The binder covers a helical surface on ATP synthase subunit delta from Methylobacillus flagellatus, where small and oily side chains lie among tyrosines and charged residues.

Target sequence: MAEAITIARPYAVAVYRLAKEKNALADWSQMLALAAAIAADEQMRAFIDNPKVDAADLERVFLSVSGDRLNEAGTNLIKLLVEYGRLSILPEIAAAFEALKAQDEGVLEAEITAAVQPSDAEFSAIVKRLEAKFGKKVEASVKVDPEIIGGIKIVVGDTVIDASVRGQLQELAYTLKG

Starting binder, a 78-residue minibinder: GKEELIKEYKEHGKELIKEMPERKEEIEKYEKLFIEKVKKGIISEKMAKFIVEEMARLIKVGDYPAAFIVAKYIIDEN

Co-folded model of the target and the binder:
């Protein structure tokens, strides 16, 4: 059991990150809950563990039972798990996915929109100031939008910070009460 | 930036090939795909950073198959 959770974690982390970027966390929760329930079924467990069942039959039967309730990415996850002999850890993958959702509620997502790509030093300084302001770890991405007239726009959760390019770090510090 | 992340991915690929030489061709295939999709913006810089950092973490603990599998799945799904 401890080994199964350890093996499952990388898959859960990968799926979690994909789901978060595509704003599909709820869809993935539902798909993983279904997949875990199918994998936990006594008859399905016996089928998965049967050495006479080859990968092609296992994939076909599992996907048949899941019906249309898995989208393309979910279907591809099942195929990957069959390929690597890891289908049986779906309950652990689902559990680890839900744990990641619960843990992530303490991390703020930031989108930084600027007319030009900030330097690594400027990016790090912005992130550090945001973390100080909000008291939480900040994961930031940069979007380059030439239509921004010399300004920088930062969206953190539901907060929008709009500052001019001149004195950006100084003005950001004042705005964040740093 | 993108160039630094591509460089780091290539470093991870070398380590994966060293530890899993039987998967060399597949590892090289996904390196080309990663670079292409990052340069085209199909894989965001944020997702590219995640892939590179997660690979590093798994390589550090010696889970070389998982390091490659995680990268492969995310690259394919983008």
């Amino acid at each position: 059991m401890a080994e199964a959770i350890t093996i499952a974690r990388p898959y859960a982390v990968a799926v979690y990150r994909l789901a978060k970027e595509k704003n599909a966390l709820a869809d993935w929760s539902q798909m993983l809950a279904l997949a875990a329930a199918i994998a936990a079924d006594e008859q399905m467990r016996a089928f998965i563990d049967n050495p006479k069942v080859d990968a092609a039959d296992l994939e076909r039967v599992f996907l048949s039972v899941s019906g249309d309730r898995l989208n393309e990415a979910g279907t591809n996850l099942i195929k990957l798990l069959v390929e690597y002999g890891r289908l049986s850890i779906l309950p652990e993958i689902a559990a680890a996915f839900e744990a990641l959702k619960a843990q992530d509620e303490g991390v703020l997502e930031a989108e930084i929109t600027a007319a030009v790509q900030p330097s690594d030093a400027e990016f790090s300084a912005i992130v550090k100031r945001l973390e100080a302001k909000f008291g939480k770890k900040v994961e930031a991405s940069v979007k380059v939008d030439p239509e921004i007239i010399g300004g920088i726009k930062i969206v953190v959760g539901d907060t929008v910070i709009d500052a001019s390019v001149r004195g950006q770090l100084q003005e950001l510090a004042y705005t964040l009460k740093g | 930036g993108k160039e630094e992340l591509i460089k780091e991915y290539k470093e991870h690929g070398k380590e994966l090939i060293k530890e899993m030489p039987e998967r060399k061709e597949e590892i090289e295939k996904y390196e080309k795909l990663f670079i292409e999709k990052v340069k085209k913006g199909i894989i965001s810089e944020k997702m590219a950073k995640f892939i590179v950092e997660e690979m590093a973490r798994l390589i550090k603990v010696g889970d070389y198959p998982a390091a490659f599998i995680v990268a492969k799945y995310i690259i394919d799904e983008n």

Every structure and every effect on binding described here is computed, not measured. The binder meets the target mainly through its third and fourth helices. Each mutant is built on the incumbent, the best design so far, and compared with it.

What verdict would you give E54→Q + L58→I for binding the target?

Prediction: very favourable; binding goes up sharply. In the binder's third helix, position 54 loses its charge but still grazes target V13, while position 58 still rests on target P10. Elsewhere, binder D63 gains a salt bridge to target R86, and binder A66 and I74 now meet target Y11 and L18, respectively. The binder may be seating better overall, though neither mutation can be credited alone. Both enter the incumbent.

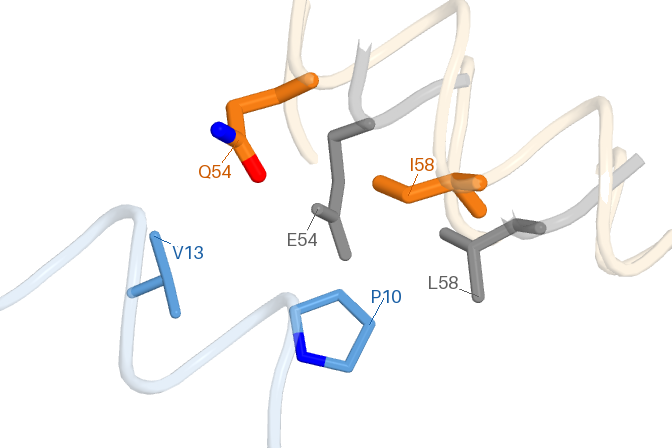
E54→Q + L58→I beside target P10 and V13, with old side chains gray, new ones orange and target residues blue. Each close-up shows one of several predicted models, with close polar atoms joined by dashes; the discussion ignores those that don't recur across predictions.

Is the D63→E mutant a weaker or stronger partner for the target?

Prediction: weaker, it appears. This loop position keeps its negative charge, yet the salt bridge to target R86 fades to a glancing contact. Glutamate's extra carbon probably misplaces the acid group, so aspartate stays.

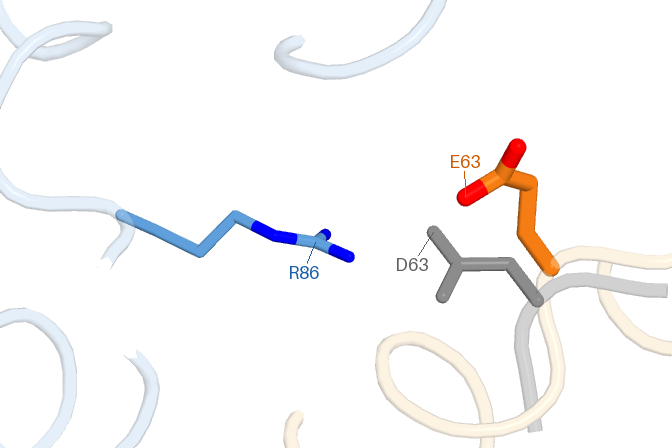
D63→E beside target R86.

How does the E77→F mutant bind compared with the incumbent?

Prediction: far more weakly. From the fourth helix, binder E77 lies against target L18 and A73 and hydrogen-bonds to target N76 and, through a backbone contact, K22. With phenylalanine, no dependable placement emerges. The ring cannot replace the side-chain hydrogen bonding and may be too bulky.

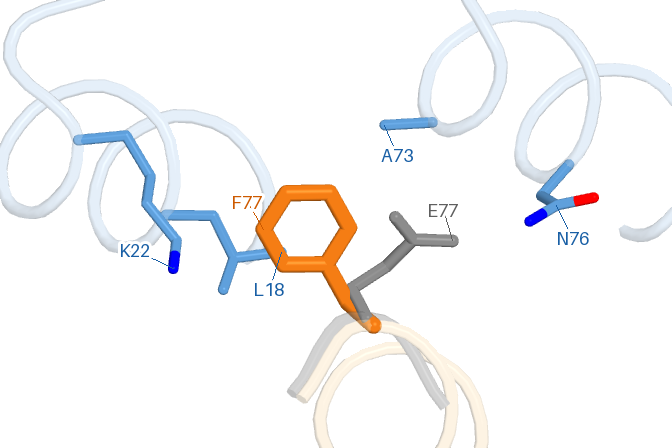
E77→F with target L18, K22, A73 and N76.

Does the P65→K mutant retain less affinity than the incumbent?

Prediction: yes, much less. Binder P65, early in the fourth helix, has no consistent target contact, yet lysine leaves the docking uncertain. Lost contacts cannot explain this; perhaps proline's rigidity shapes the start of the helix.

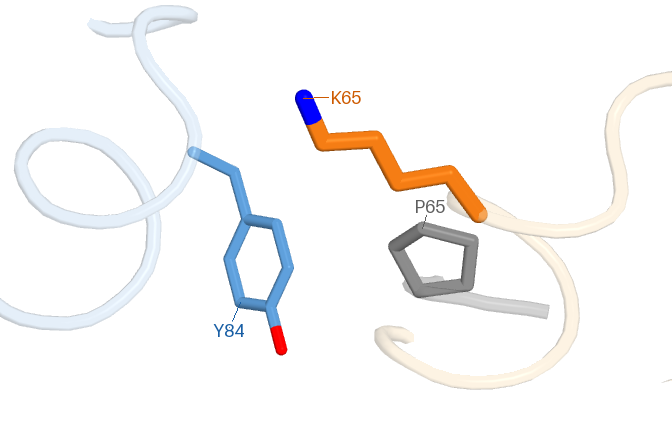
P65→K near target Y84.

Would M47→V be a step backward for this binder?

Prediction: yes, binding worsens greatly. In the third helix, binder M47 lies along target R17 and E21, whose charged tips sit on hydrocarbon stems. The valine mutant finds no reliable fit, possibly because a short, branched side chain cannot cover those stems.

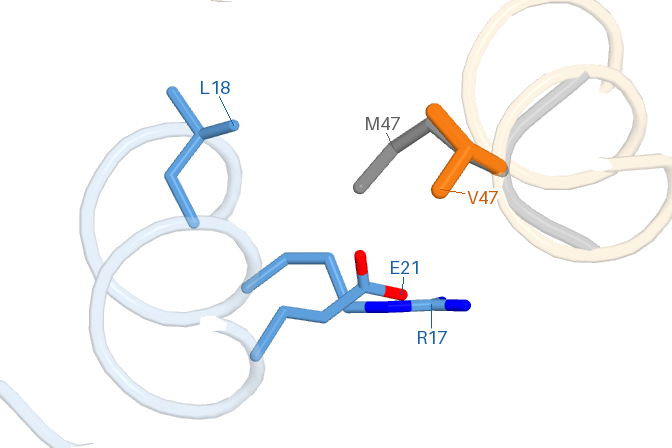
M47→V, overlaid on the incumbent's pose, with target R17, L18 and E21.

Is the D63→M mutant a stronger binder?

Prediction: no, it is far weaker. Methionine removes the loop's negative charge, which pairs with target R86, and the complex becomes ill defined. Together with the glutamate result, this suggests that both charge and length matter.

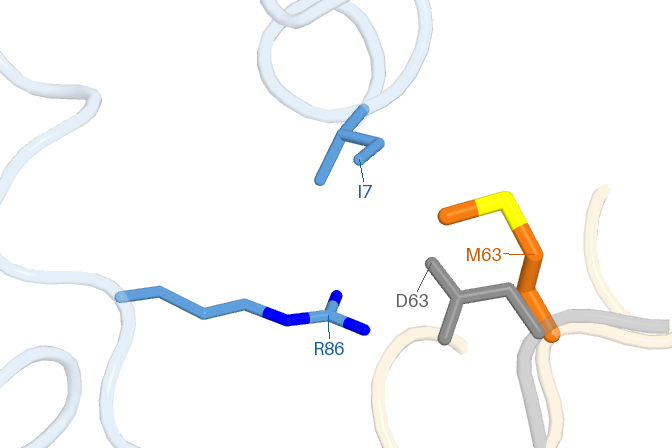
D63→M, overlaid on the incumbent's pose, with target I7 and R86.

What is your verdict on F50→A?

Prediction: very unfavourable; binding falls steeply. Binder F50, in the third helix, spreads its ring across target V13, A14 and R17. Alanine offers only a methyl group, probably leaving that patch uncovered, and no convincing arrangement is found.

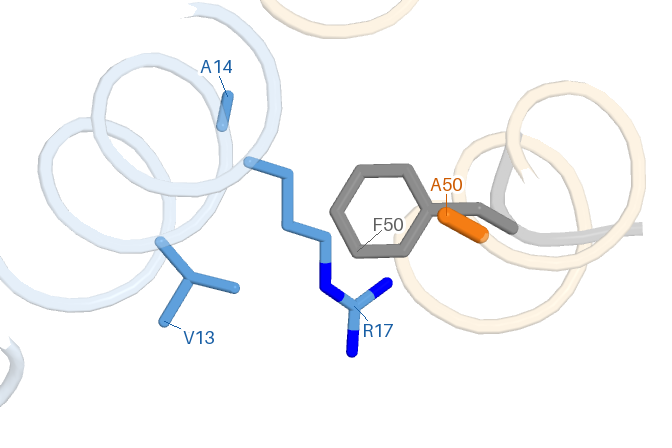
F50→A against target V13, A14 and R17.

Is the Q54→W mutant a weaker or stronger partner?

Prediction: much weaker, it appears. Binder Q54 only brushes target V13, and with tryptophan the binder has no settled position. Such a light contact explains little, though the large ring may crowd its neighbours.

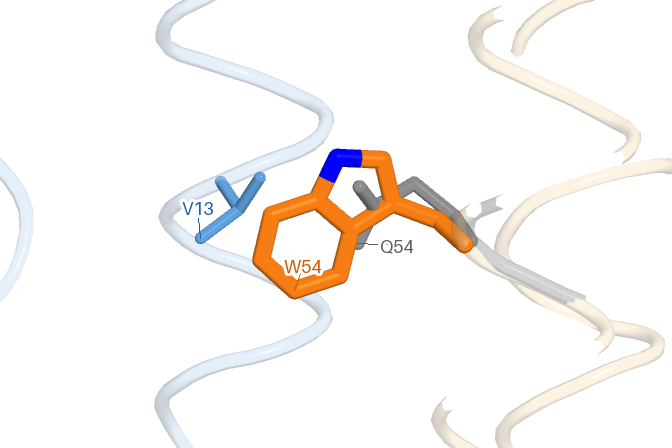
Q54→W, overlaid on the incumbent's pose, beside target V13.

How would you describe the binding of Y73→E next to the incumbent's?

Prediction: it binds far more weakly. From the fourth helix, binder Y73 nestles against target L18, N76, L77 and L80 and hydrogen-bonds to the backbone of target A73. Glutamate yields no trustworthy complex, plausibly because burying a charge among leucines is costly.

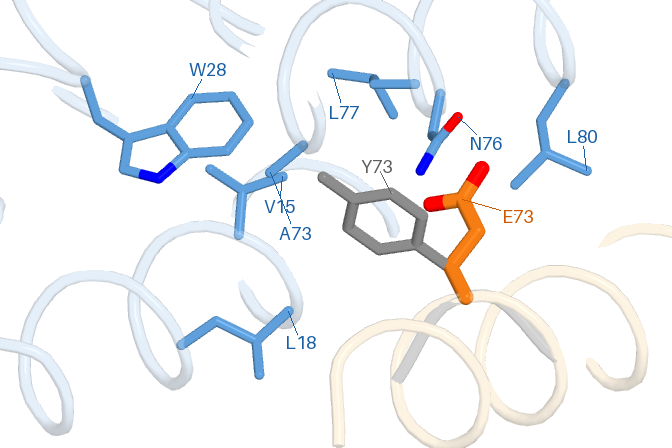
Y73→E, overlaid on the incumbent's pose, with target V15, L18, W28, A73, N76, L77 and L80.

Does the M47→K mutant hold less affinity than the incumbent?

Prediction: yes, far less. Lysine has the length valine lacks, but this mutant also fails to dock reliably. Its charge could pair with target E21 but could equally repel target R17. The position seems to need both reach and a nonpolar tip.

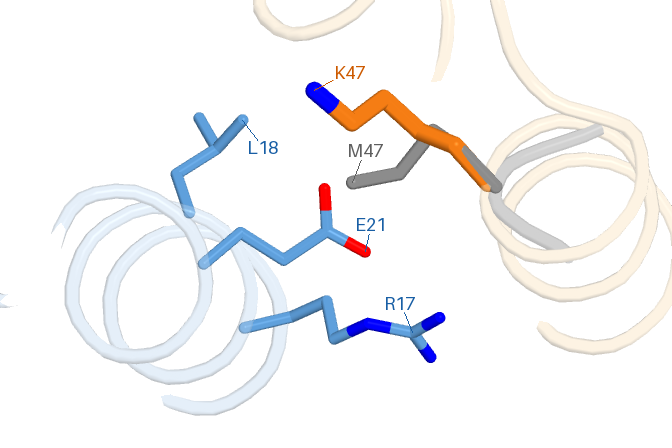
M47→K, overlaid on the incumbent's pose, with target R17, L18 and E21.

Would D63→K set this binder back?

Prediction: yes, binding worsens sharply. A positive charge replaces the acid that pairs with target R86, and the binder's placement becomes doubtful. Repulsion probably compounds the loss of the salt bridge. The incumbent keeps D63.

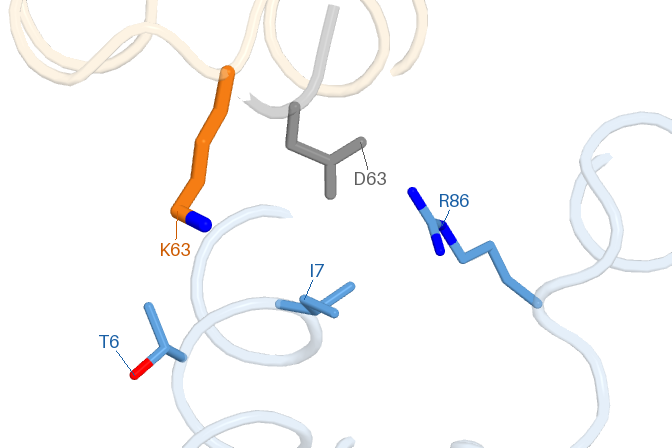
D63→K with target T6, I7 and R86.

Is the Y73→L mutant a stronger binder?

Prediction: yes, stronger. Leucine gives up tyrosine's contact with target N76 and its hydrogen bond to the target backbone, but keeps the packing against target L18, L77 and L80. Binder D76 now hydrogen-bonds to target N76. Given the glutamate result, oily contact with the leucines seems to matter more here than a polar group. L73 joins the incumbent.

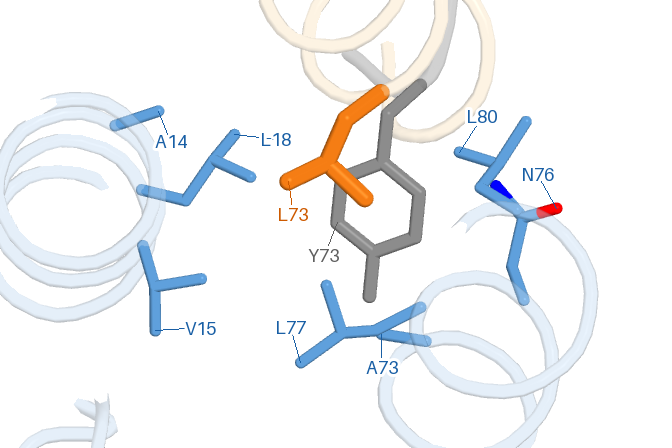
Y73→L among target A14, V15, L18, A73, N76, L77 and L80.

How would you judge S44→A + F50→Y?

Prediction: very unfavourable; binding drops a long way. Binder S44, in a loop, has no lasting target contact in the incumbent, whereas F50 covers target V13, A14 and R17. The mutant has no clear docking position. Tyrosine's hydroxyl may suit that patch poorly, but the two mutations' effects cannot be separated.

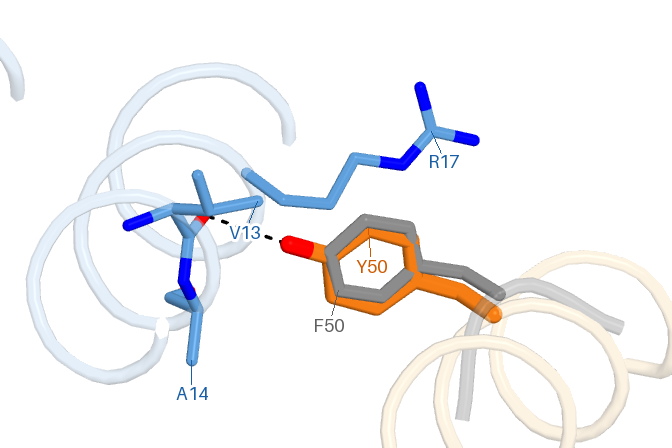
F50→Y with target V13, A14 and R17.

Does F50→H make a weaker or stronger partner?

Prediction: far weaker, it appears. Histidine keeps a ring where phenylalanine meets target V13, A14 and R17, but a smaller, more polar one, and no secure fit results. As with alanine, too little hydrophobic surface is a likely cause.

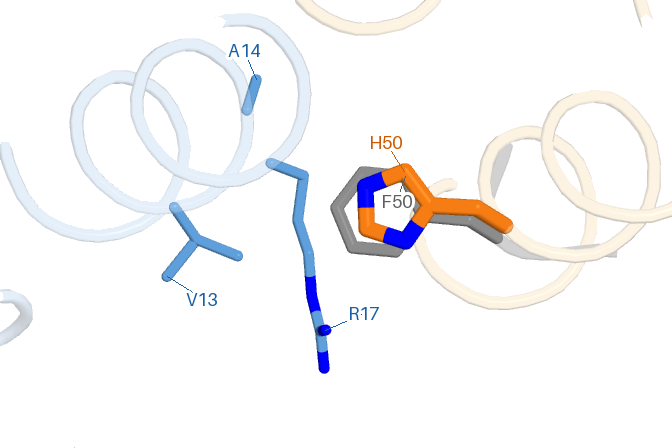
F50→H against target V13, A14 and R17.

How does the I58→R mutant bind relative to the incumbent?

Prediction: much more weakly. Arginine still touches target P10, but binder A66 loses its packing on target Y11, and binder D76 its hydrogen bond to target N76. A long, charged side chain may unsettle the wider interface even while preserving the local contact.

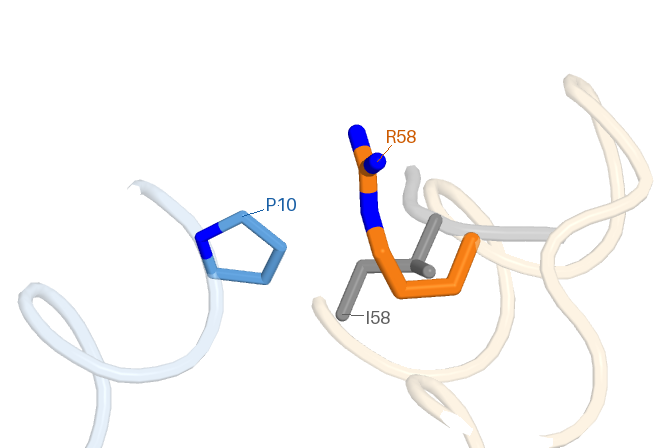
I58→R beside target P10.

Does K46→Y + F50→Q retain less affinity than the incumbent?

Prediction: yes, much less. In the third helix, binder K46 only skims target R17, while F50 makes broad contact. The mutant cannot be placed with confidence. Losing the phenylalanine fits the earlier results at position 50, although Y46 may contribute too.

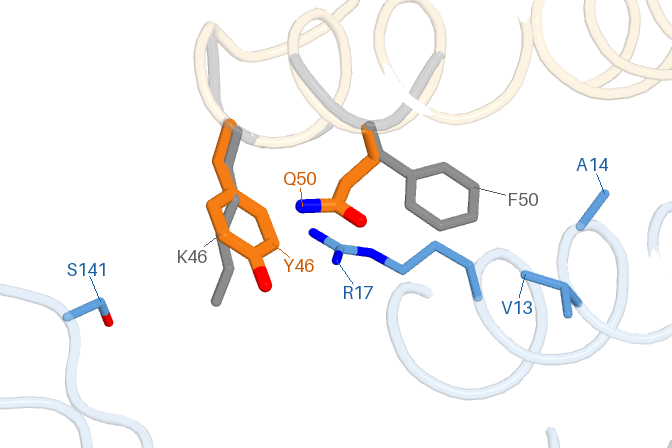
K46→Y + F50→Q, overlaid on the incumbent's pose, with target V13, A14, R17 and S141.

Would I69→Q be a step backward?

Prediction: no, a step forward. Binder I69, in the fourth helix, sits against target Y11, L80 and Y84. Glutamine keeps those contacts and adds hydrogen bonds to target Y11, E83 and the backbone of L80. An amide evidently finds polar partners here that isoleucine cannot use. The gain comes even though binder K72 stops packing on target L80 and binder D76 loses its bond to target N76. Q69 is kept.

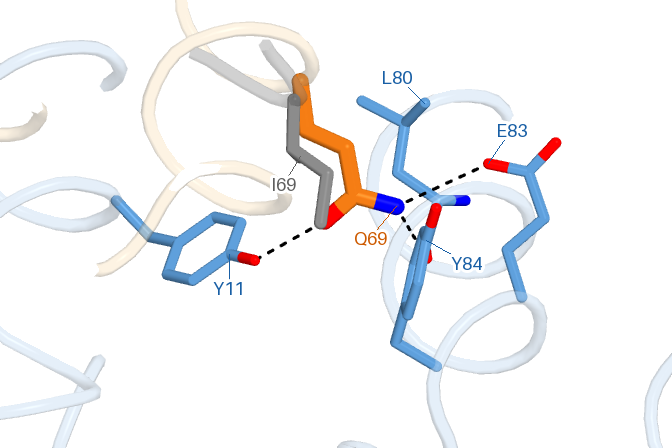
I69→Q with target Y11, L80, E83 and Y84.

The best design overall carries E54→Q + L58→I + Y73→L + I69→Q. It is predicted to bind far better than the starting binder, with a confidently modelled interface.

Final sequence: GKEELIKEYKEHGKELIKEMPERKEEIEKYEKLFIEKVKKGIISEKMAKFIVEQMARIIKVGDYPAAFQVAKLIIDEN

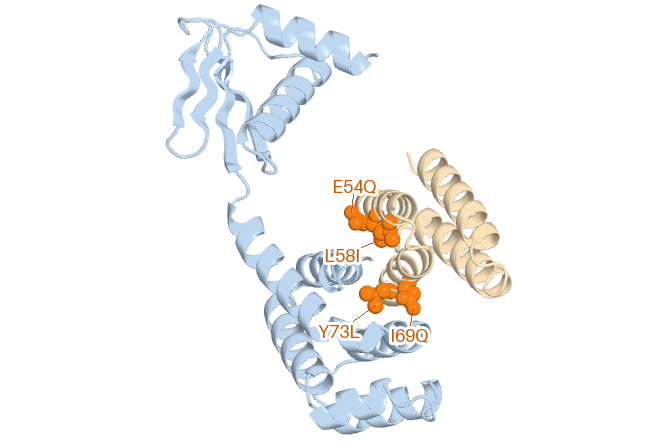
The final complex, with the target pale blue, the binder pale orange and side chains that differ from the start as orange spheres.

So what does this target want from a binder? The predictions favour a hydrophobic centre with well-matched side chains: F50 over target V13, A14 and R17, the long, uncharged M47 along target R17 and E21, I58 on target P10, and L73 against the target's leucines. Binder A66, V70 and I74 fill out this surface in the model, though none is varied here.

Around that centre, the predictions favour well-placed polar groups: a short acid at binder position 63 for target R86, an amide at 69 for target Y11 and E83, and glutamate at 77 for target N76. They also favour keeping binder P65, which rests on target Y84 in the final model. They argue against a smaller or more polar residue at 50, valine or lysine at 47, arginine at 58, an acid at 73, and bulky rings at 54 or 77.